Designing a nanobody against a DUF4286 family protein from Cyclonatronum

The target, which may be one domain of the full protein: MHLYVVSIHIQKAAESRWVAWMTETHIPEVLDTGLFHGCRMFRSELQHREGYTTYRMHYTLKSRQAFDTYEKVFAPALRNSAPPEFTGRFTAERDLLEMVEE

The starting binder, a 121-residue nanobody: QVQLQESGGGLVQPGGSLRLSCAASGRTSDIRRLSWFRQAPGKEREFVAVARLRFGRAFYADSVQGRFTVSRDDAKNTVYLQMNSLKPEDTAVYYCAIQKLGRDFDDYDYWGQGTQVTVSS

Predicted structure:
């Protein structure tokens, strides 16, 4: 099983509008690719940046190949899809995790 | 329940353009995605583009990015693939296919019969 993790550091001043956009538009759009089983969205309690809130989206992939298809076909457009009001207001880090039997 | 008919294929010189059509008829209210695929002789079927009807956004394979454009006419239940700057490697039978909501990326419910595109000097 593979987990696609997207970590976002969003300015507190834009946080509420960004969360609404994420939950109402962006996450559903990512899921509509048909490459993921679902997404869980978390707010970090231990990672702190002055003036920012950190969110982590956990997208469960349907397969390892689904990630390759996502990166090749969908990710360029979806990563650039944020409304202009958020330009310069967040940063992103991404990781792909394989489940270890423990 | 849904019938798909592609048209607009033909013979064209390198650098030329073609516009393919995919007309949908029957019970079309459930359609969430319409995709274009192509298959050249001796090769596996290859993804070309997808139109996301719910979100109005289209996505393209790297090999056609910037050259091909998807558009649609809702009144006619028709989706188009505008193909510009055609190359010999674009030679293939082009298929449209549709998915209902909740399907895997590779799991298509209905397929058209295909239209031949040949790019030759």
């Amino acid at each position: 099983m593979h987990l696609y993790v997207v970590s976002i550091h969003i300015q507190k001043a834009a946080e509420s509008r960004w969360v609404a956009w994420m939950t109402e538009t962006h996450i559903p759009e990512v899921l509509d690719t048909g490459l993921f089983h679902g997404c869980r969205m978390f707010r970090s309690e231990l990672q702190h940046r002055e003036g920012y809130t950190t969110y982590r989206m956990h997208y469960t992939l349907k397969s390892r190949q689904a990630f390759d298809t996502y990166e090749k076909v969908f990710a360029p457009a979806l990563r650039n899809s944020a409304p202009p009001e958020f330009t310069g207001r967040f940063t992103a880090e991404r990781d792909l995790l394989e489940m270890v039997e423990e | 329940q849904v019938q798909l008919q592609e048209s607009g294929g033909g013979l064209v010189q390198p650098g030329g353009s073609l516009r393919l059509s995919c007309a949908a008829s029957g019970r079309t209210s459930d359609i969430r995605r319409l995709s274009w695929f192509r298959q050249a002789p001796g090769k596996e079927r290859e993804f070309v583009a997808v139109a996301r009807l719910r979100f109005g956004r289209a996505f393209y394979a790297d090999s056609v990015q910037g050259r091909f454009t998807v558009s649609r006419d809702d009144a006619k239940n028709t989706v188009y693939l505008q193909m510009n700057s055609l190359k010999p490697e674009d030679t293939a039978v082009y298929y449209c296919a549709i998915q209902k909501l909740g399907r895997d990326f590779d799991d298509y419910d209905y397929w058209g019969q295909g239209t031949q595109v040949t790019v030759s000097s």

The site of interest on the target is mostly helical. One stretch carries Thr25, Pro28, the acidic Glu29 and Asp32, and Thr33. Another carries Thr69, Lys72 and the nonpolar Val73, Phe74, Ala77 and Leu78. Loops contribute Gly34, Leu35 and Lys62.

Every structure and outcome here is computed, and none is measured. Residues are numbered sequentially along each chain, without an antibody numbering scheme. Each variant adds a mutation to the running best and is compared with it. We begin from the starting nanobody, which cannot be placed on the target with confidence.

1. How does Phe55→Tyr, in the binder's CDR2 loop, look for binding? Result: Poor; predicted binding deteriorates. Tyrosine adds a hydroxyl to the ring, making its tip polar. Neither version settles into a reliable position on the target, so there are no contacts to explain the decline. Phe55 stays.

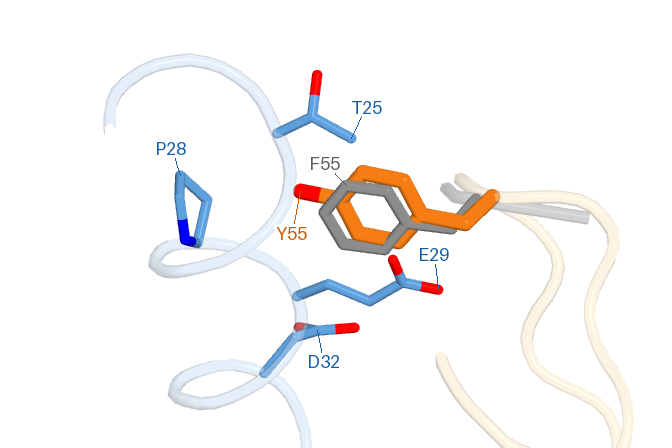
Phe55→Tyr with target Thr25, Pro28, Glu29 and Asp32; in the close-ups, the old side chain is gray, the new one orange and the target's residues blue. The close-ups each come from a single predicted structure, whose polar contacts are dashed; the text counts only contacts that most of the models share.

2. Does Leu101→Glu, in CDR3, favour binding or disfavour it? Result: Favours it, according to the prediction. With leucine the binding arrangement is uncertain, while with glutamate a defined complex emerges. The new side chain lies near the target's Asp32, however, and two negative charges should repel, so this contact does not account for the gain. Glu101 joins the running best.

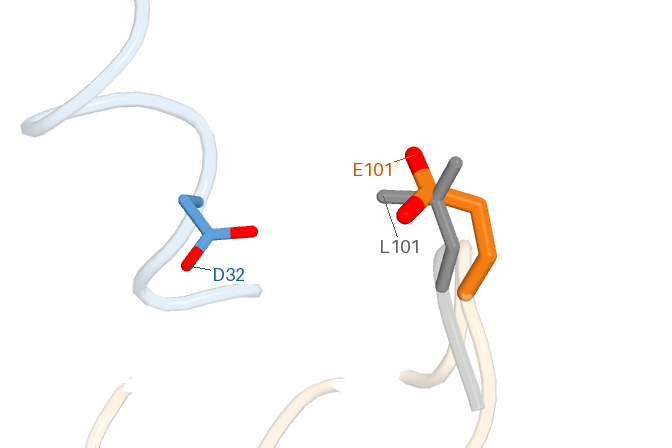
Leu101→Glu beside target Asp32.

3. Is binding increased, decreased or unchanged by Arg52→Leu in CDR2? Result: Predicted binding is greatly increased. The arginine looks well suited to the site, lying against the target's Glu29 and Asp32, with a hydrogen bond to the backbone of the first and a salt bridge to the second. Leucine gives these up and rests on target Thr33. The binder's Arg33 also trades a salt bridge with Asp32 for contact with that threonine. A compact nonpolar group may fit here better than a long charged one, which is costly to strip of water. Leu52 is carried forward.

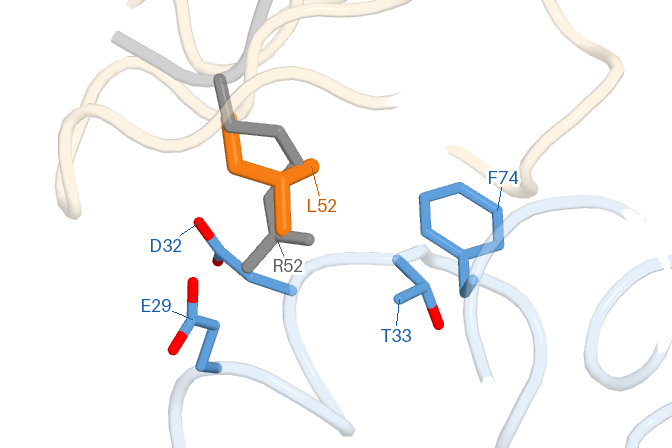
Arg52→Leu with target Glu29, Asp32, Thr33 and Phe74.

4. Can the Ile31→Val variant, altered in CDR1, out-bind the running best? Result: No, the prediction is roughly a tie. Valine is a carbon shorter than isoleucine, and neither makes lasting contact with the target, which probably explains why the trim matters so little. Ile31 is retained.

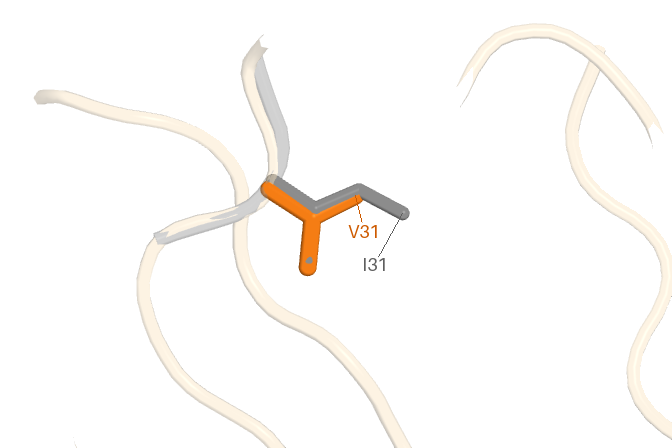
Ile31→Val, with no target residue close enough to be drawn.

5. How does Arg57→Ser, in CDR2, look for binding? Result: Promising; modelled binding improves. Arginine leans on the target's Glu29 and forms a salt bridge with it, whereas serine reaches the same residue through a hydrogen bond. An exposed salt bridge often earns little, since water competes for both charges and a flexible side chain must be held still. Serine may keep a useful link at lower cost. The running best now carries Glu101, Leu52 and Ser57.

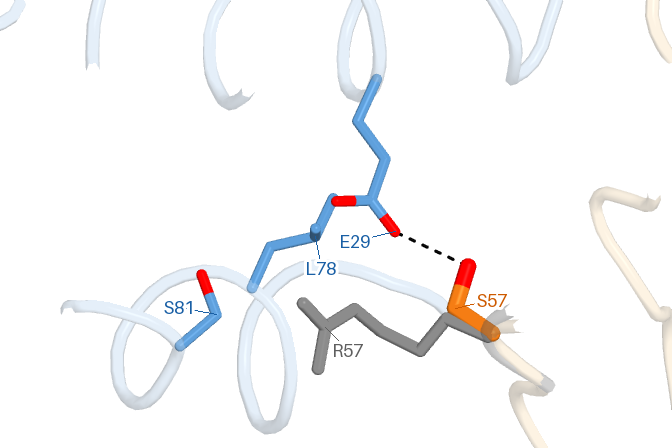
Arg57→Ser with target Glu29, Leu78 and Ser81.

6. Does Phe55→Asn favour binding or disfavour it? Result: Strongly disfavours it, in the computed comparison. In the running best, this CDR2 ring lies across the target's Pro28, Glu29 and Asp32. Asparagine replaces that broad contact with a hydrogen bond to Glu29. Elsewhere, binder Arg54 settles against Asp32, but binder Phe59 loses touch with target Val73. The new interactions apparently cannot make up for the ring, and Phe55 stays.

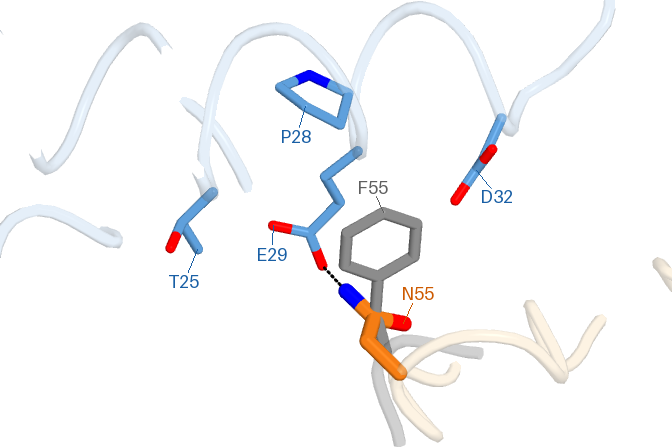
Phe55→Asn with target Thr25, Pro28, Glu29 and Asp32.

7. Is binding increased, decreased or unchanged by Arg54→Lys in CDR2? Result: Essentially unchanged, as modelled. Arginine only grazes the target's Pro28 and Asp32, and lysine makes no persistent contact. The swap preserves the positive charge at the edge of the interface, where little seems to depend on the exact side chain. The running best keeps Arg54.

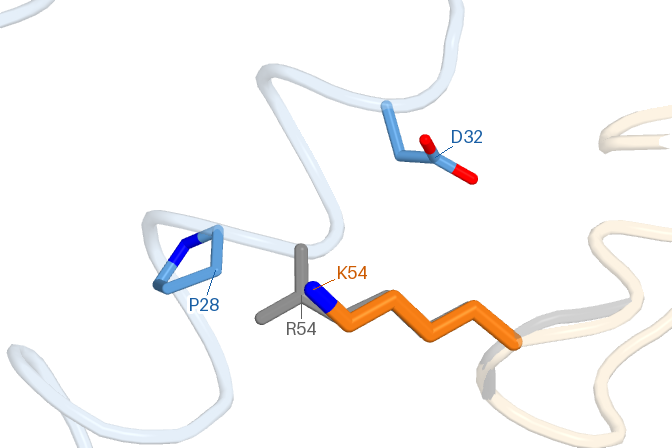
Arg54→Lys near target Pro28 and Asp32.

8. Can the Phe59→Asp variant, altered in CDR2, out-bind the running best? Result: No, it is predicted to fall far short. Phenylalanine nestles against the target's Val73, Phe74, Ala77 and Leu78. With aspartate, the nanobody no longer has a dependable position on the target. A small charged group is a poor partner for this hydrophobic patch, so the swap likely removes an anchor. Phe59 remains.

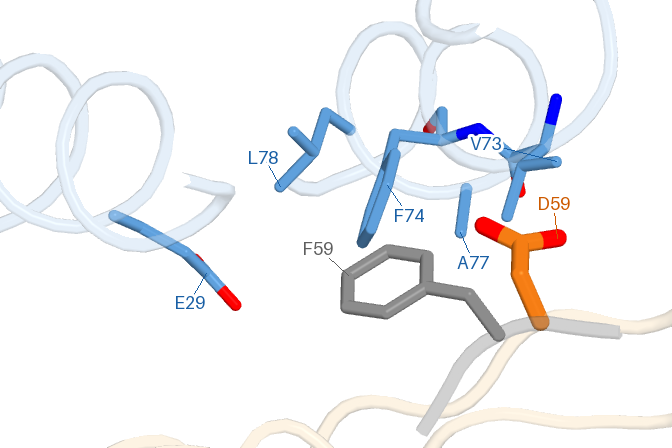
Phe59→Asp with target Glu29, Val73, Phe74, Ala77 and Leu78.

9. How does Phe55→Leu look for binding? Result: Very poor; predicted binding deteriorates sharply. Leucine still meets the target's Pro28 and Glu29 but no longer reaches Asp32, and binder Phe59 again comes away from Val73. Hydrophobicity alone seems insufficient here. The flat ring may cover the helix in a way that also seats the rest of CDR2. The mutation is dropped.

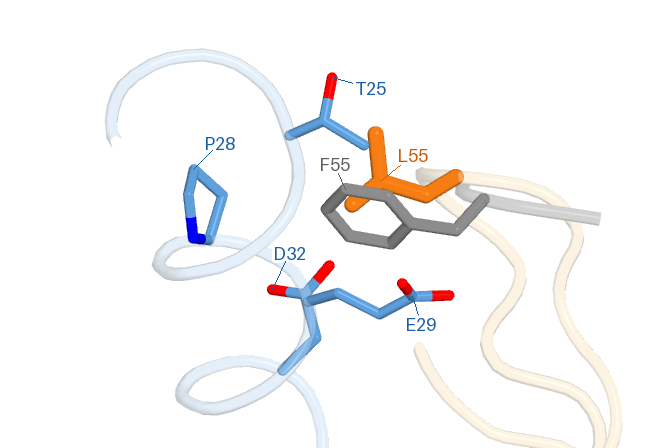
Phe55→Leu with target Thr25, Pro28, Glu29 and Asp32.

10. Does Asp104→Ser, in CDR3, favour binding or disfavour it? Result: Neither, the prediction suggests. Aspartate sits against the target's Lys62 and forms a salt bridge, while serine hydrogen-bonds to the same lysine. A neutral polar partner appears to serve about as well as a charged one. With nothing gained, Asp104 stays.

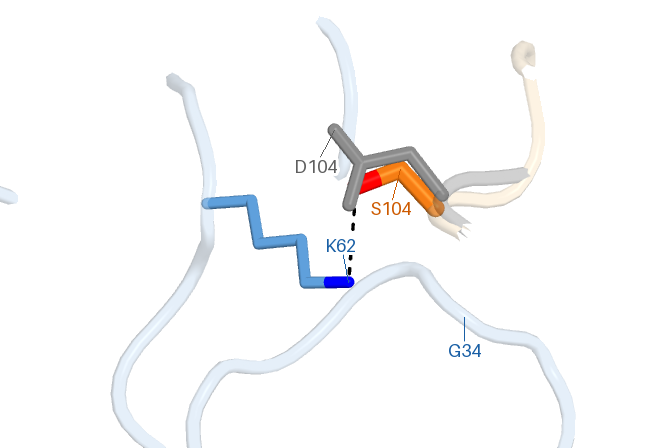
Asp104→Ser with target Gly34 and Lys62.

11. Is binding increased, decreased or unchanged by Phe59→Trp? Result: Computed binding is greatly decreased. Tryptophan keeps phenylalanine's contacts with target Val73, Phe74, Ala77 and Leu78, and even adds a hydrogen bond to the Val73 backbone. But Phe47, in the binder's framework, loses its own contact with Val73. The larger ring may crowd its neighbour away, although the contacts only partly explain so large a drop. Phe59 is kept.

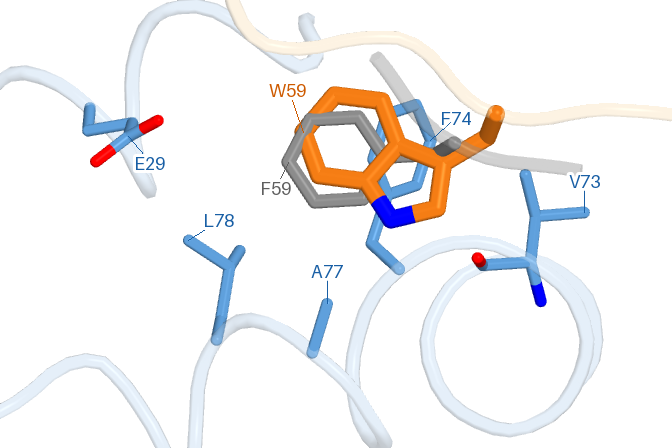
Phe59→Trp with target Glu29, Val73, Phe74, Ala77 and Leu78.

12. Can the Ser57→Gly variant out-bind the running best? Result: No, it falls short in the prediction. Glycine gives up serine's hydrogen bond to the target's Glu29 and merely brushes that residue. Binder Leu52 picks up target Phe74 and binder Phe55 picks up Thr25, yet these do not compensate. Serine's advantage over arginine therefore seems to involve more than size: its hydroxyl probably helps, and glycine may also loosen the loop. Ser57 stays.

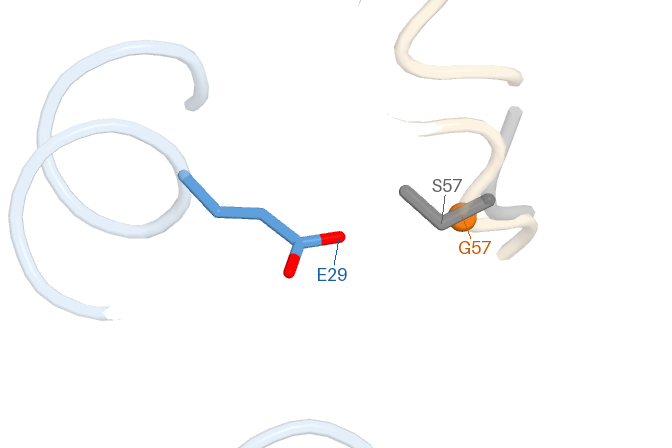
Ser57→Gly beside target Glu29.

13. How does Leu52→Arg, which restores the original residue, look for binding? Result: Very poor; modelled binding drops steeply. In the running best, leucine rests against the target's Asp32 and Thr33. With arginine back, now alongside Ser57, no trustworthy complex is found. This agrees with variant 3 and suggests that nearby acidic residues are not enough to make this a good place for a positive charge. Leu52 remains.

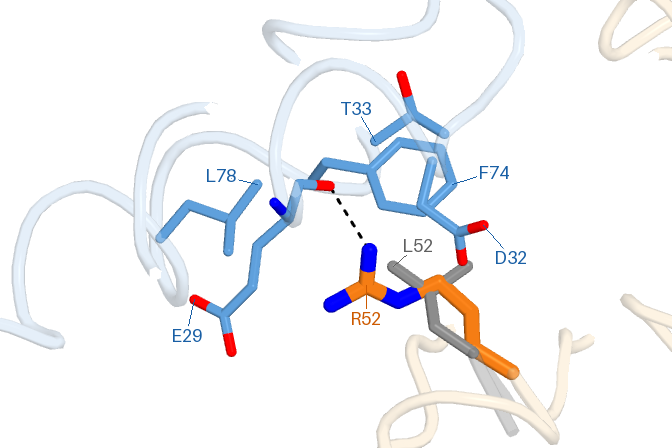
Leu52→Arg with target Glu29, Asp32, Thr33, Phe74 and Leu78.

14. Does Phe59→Asn favour binding or disfavour it? Result: Heavily disfavours it, by prediction. Asparagine still touches target Val73 and Phe74 but misses Ala77 and Leu78. Its CDR2 neighbours shift too: Leu52 gains the target's Glu29 and Phe74, Phe55 gains Thr25, and both lose Asp32. Even without a charge, a small polar side chain seems unable to cover the hydrophobic patch. The running best keeps Phe59.

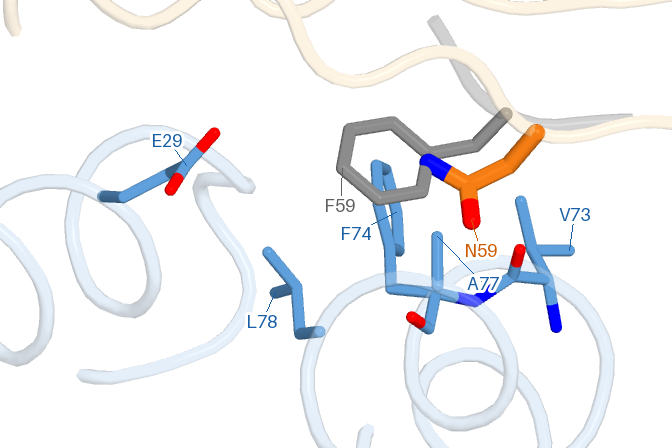
Phe59→Asn with target Glu29, Val73, Phe74, Ala77 and Leu78.

15. Is binding increased, decreased or unchanged by Phe55→Pro? Result: Greatly decreased, the modelling indicates. The ring's contacts with target Pro28, Glu29 and Asp32 vanish, and proline makes no stable ones of its own. Binder Leu52 reaches target Phe74, and the backbone of binder Leu53 hydrogen-bonds to Asp32, but Phe59 once more loses Val73. Besides removing the aromatic surface, proline restricts the backbone and may reshape the loop. Phe55 is retained.

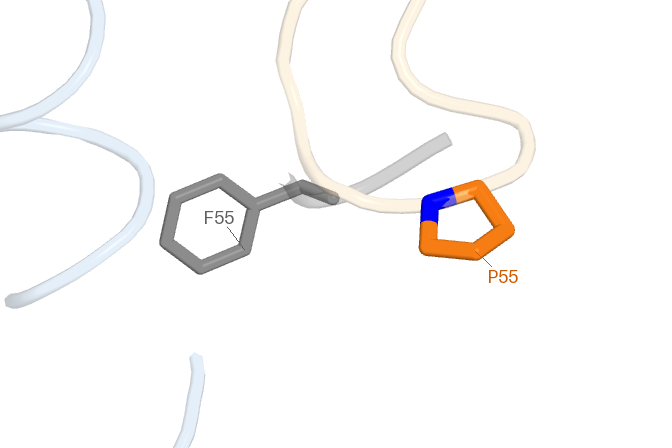
Phe55→Pro, with the old binder laid onto the new pose and no target residue close enough to be drawn.

16. Can the Arg103→Lys variant, altered in CDR3, out-bind the running best? Result: No, the two are predicted to be about level. Both side chains are long and positive, and both just skim the target's Gly34 and Lys62. Such a conservative change at the rim probably gives the target little to distinguish. Arg103 stays.

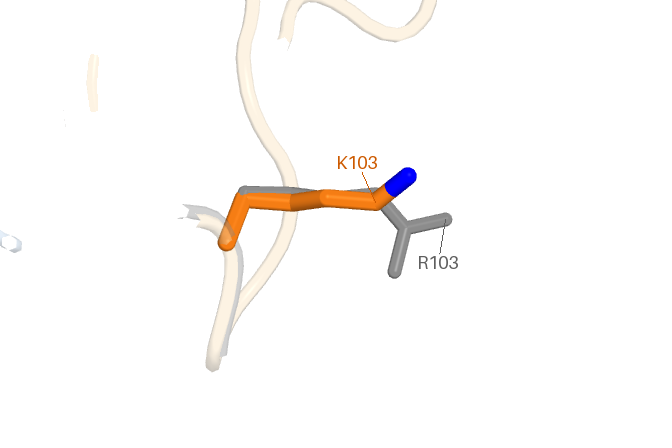
Arg103→Lys, with no target residue near enough to appear.

17. How does Leu52→Trp look for binding? Result: Very poor; predicted binding falls a long way. Leucine fits against the target's Asp32 and Thr33, whereas the tryptophan variant cannot be positioned reliably. Tryptophan is largely nonpolar but much bulkier, so, taken with the arginine results, this points to limited room at the position. Leu52 is kept.

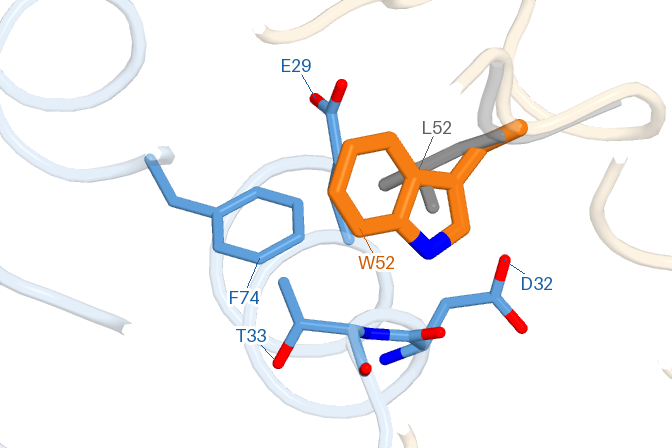
Leu52→Trp, with the variant laid onto the earlier design's pose, near target Glu29, Asp32, Thr33 and Phe74.

The best design overall is variant 5, which combines Leu101→Glu + Arg52→Leu + Arg57→Ser. It is predicted to bind far better than the starting nanobody, and its interface is modelled with confidence.

Its sequence: QVQLQESGGGLVQPGGSLRLSCAASGRTSDIRRLSWFRQAPGKEREFVAVALLRFGSAFYADSVQGRFTVSRDDAKNTVYLQMNSLKPEDTAVYYCAIQKEGRDFDDYDYWGQGTQVTVSS

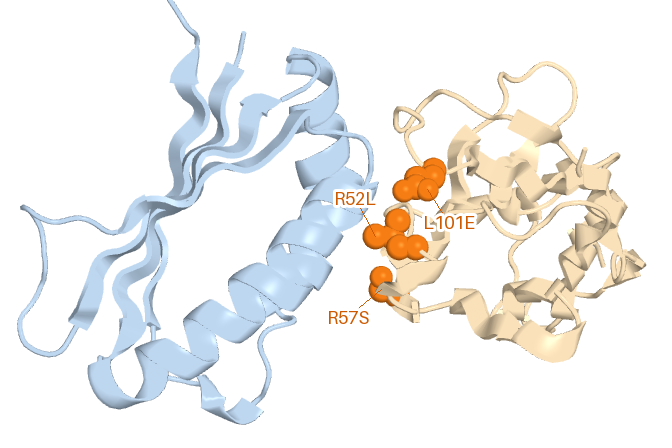
The whole final complex, with the target in pale blue, the binder in pale orange and the side chains that differ from the start as orange spheres.

So what does this target want from a binder? The predictions favour an interface built around CDR2, with closely fitting nonpolar side chains. Binder position 59 prefers phenylalanine against the target's Val73, Phe74, Ala77 and Leu78, over both smaller polar residues and the larger tryptophan. Position 55 prefers phenylalanine across Pro28, Glu29 and Asp32. Asparagine, leucine and proline do far worse there, and even tyrosine does worse, though it is tested only in the starting design. Position 52 favours a medium-sized leucine against Asp32 and Thr33, and position 57 a small serine that hydrogen-bonds to Glu29. Glutamate beats leucine at 101, for reasons the contacts leave open.

Other binder residues complete the modelled interface, although no variant tests them. Arg33 hydrogen-bonds to the target's Asp32 backbone and touches Thr33, Phe47 meets Val73, and Val50 meets Phe74. Phe105 lies against Leu35, Thr69 and Phe74 and makes a backbone-to-backbone hydrogen bond with Gly34. Binder position 104 can meet Lys62 with either aspartate or serine, and conservative swaps at 31, 54 and 103 make little predicted difference.

The predictions argue against replacing either CDR2 phenylalanine, putting tryptophan at 52 or 59, or cutting 57 back to glycine. They also caution against choosing arginine at 52 or 57 simply because the target is acidic nearby. At these positions, a good fit appears to count for more than a salt bridge.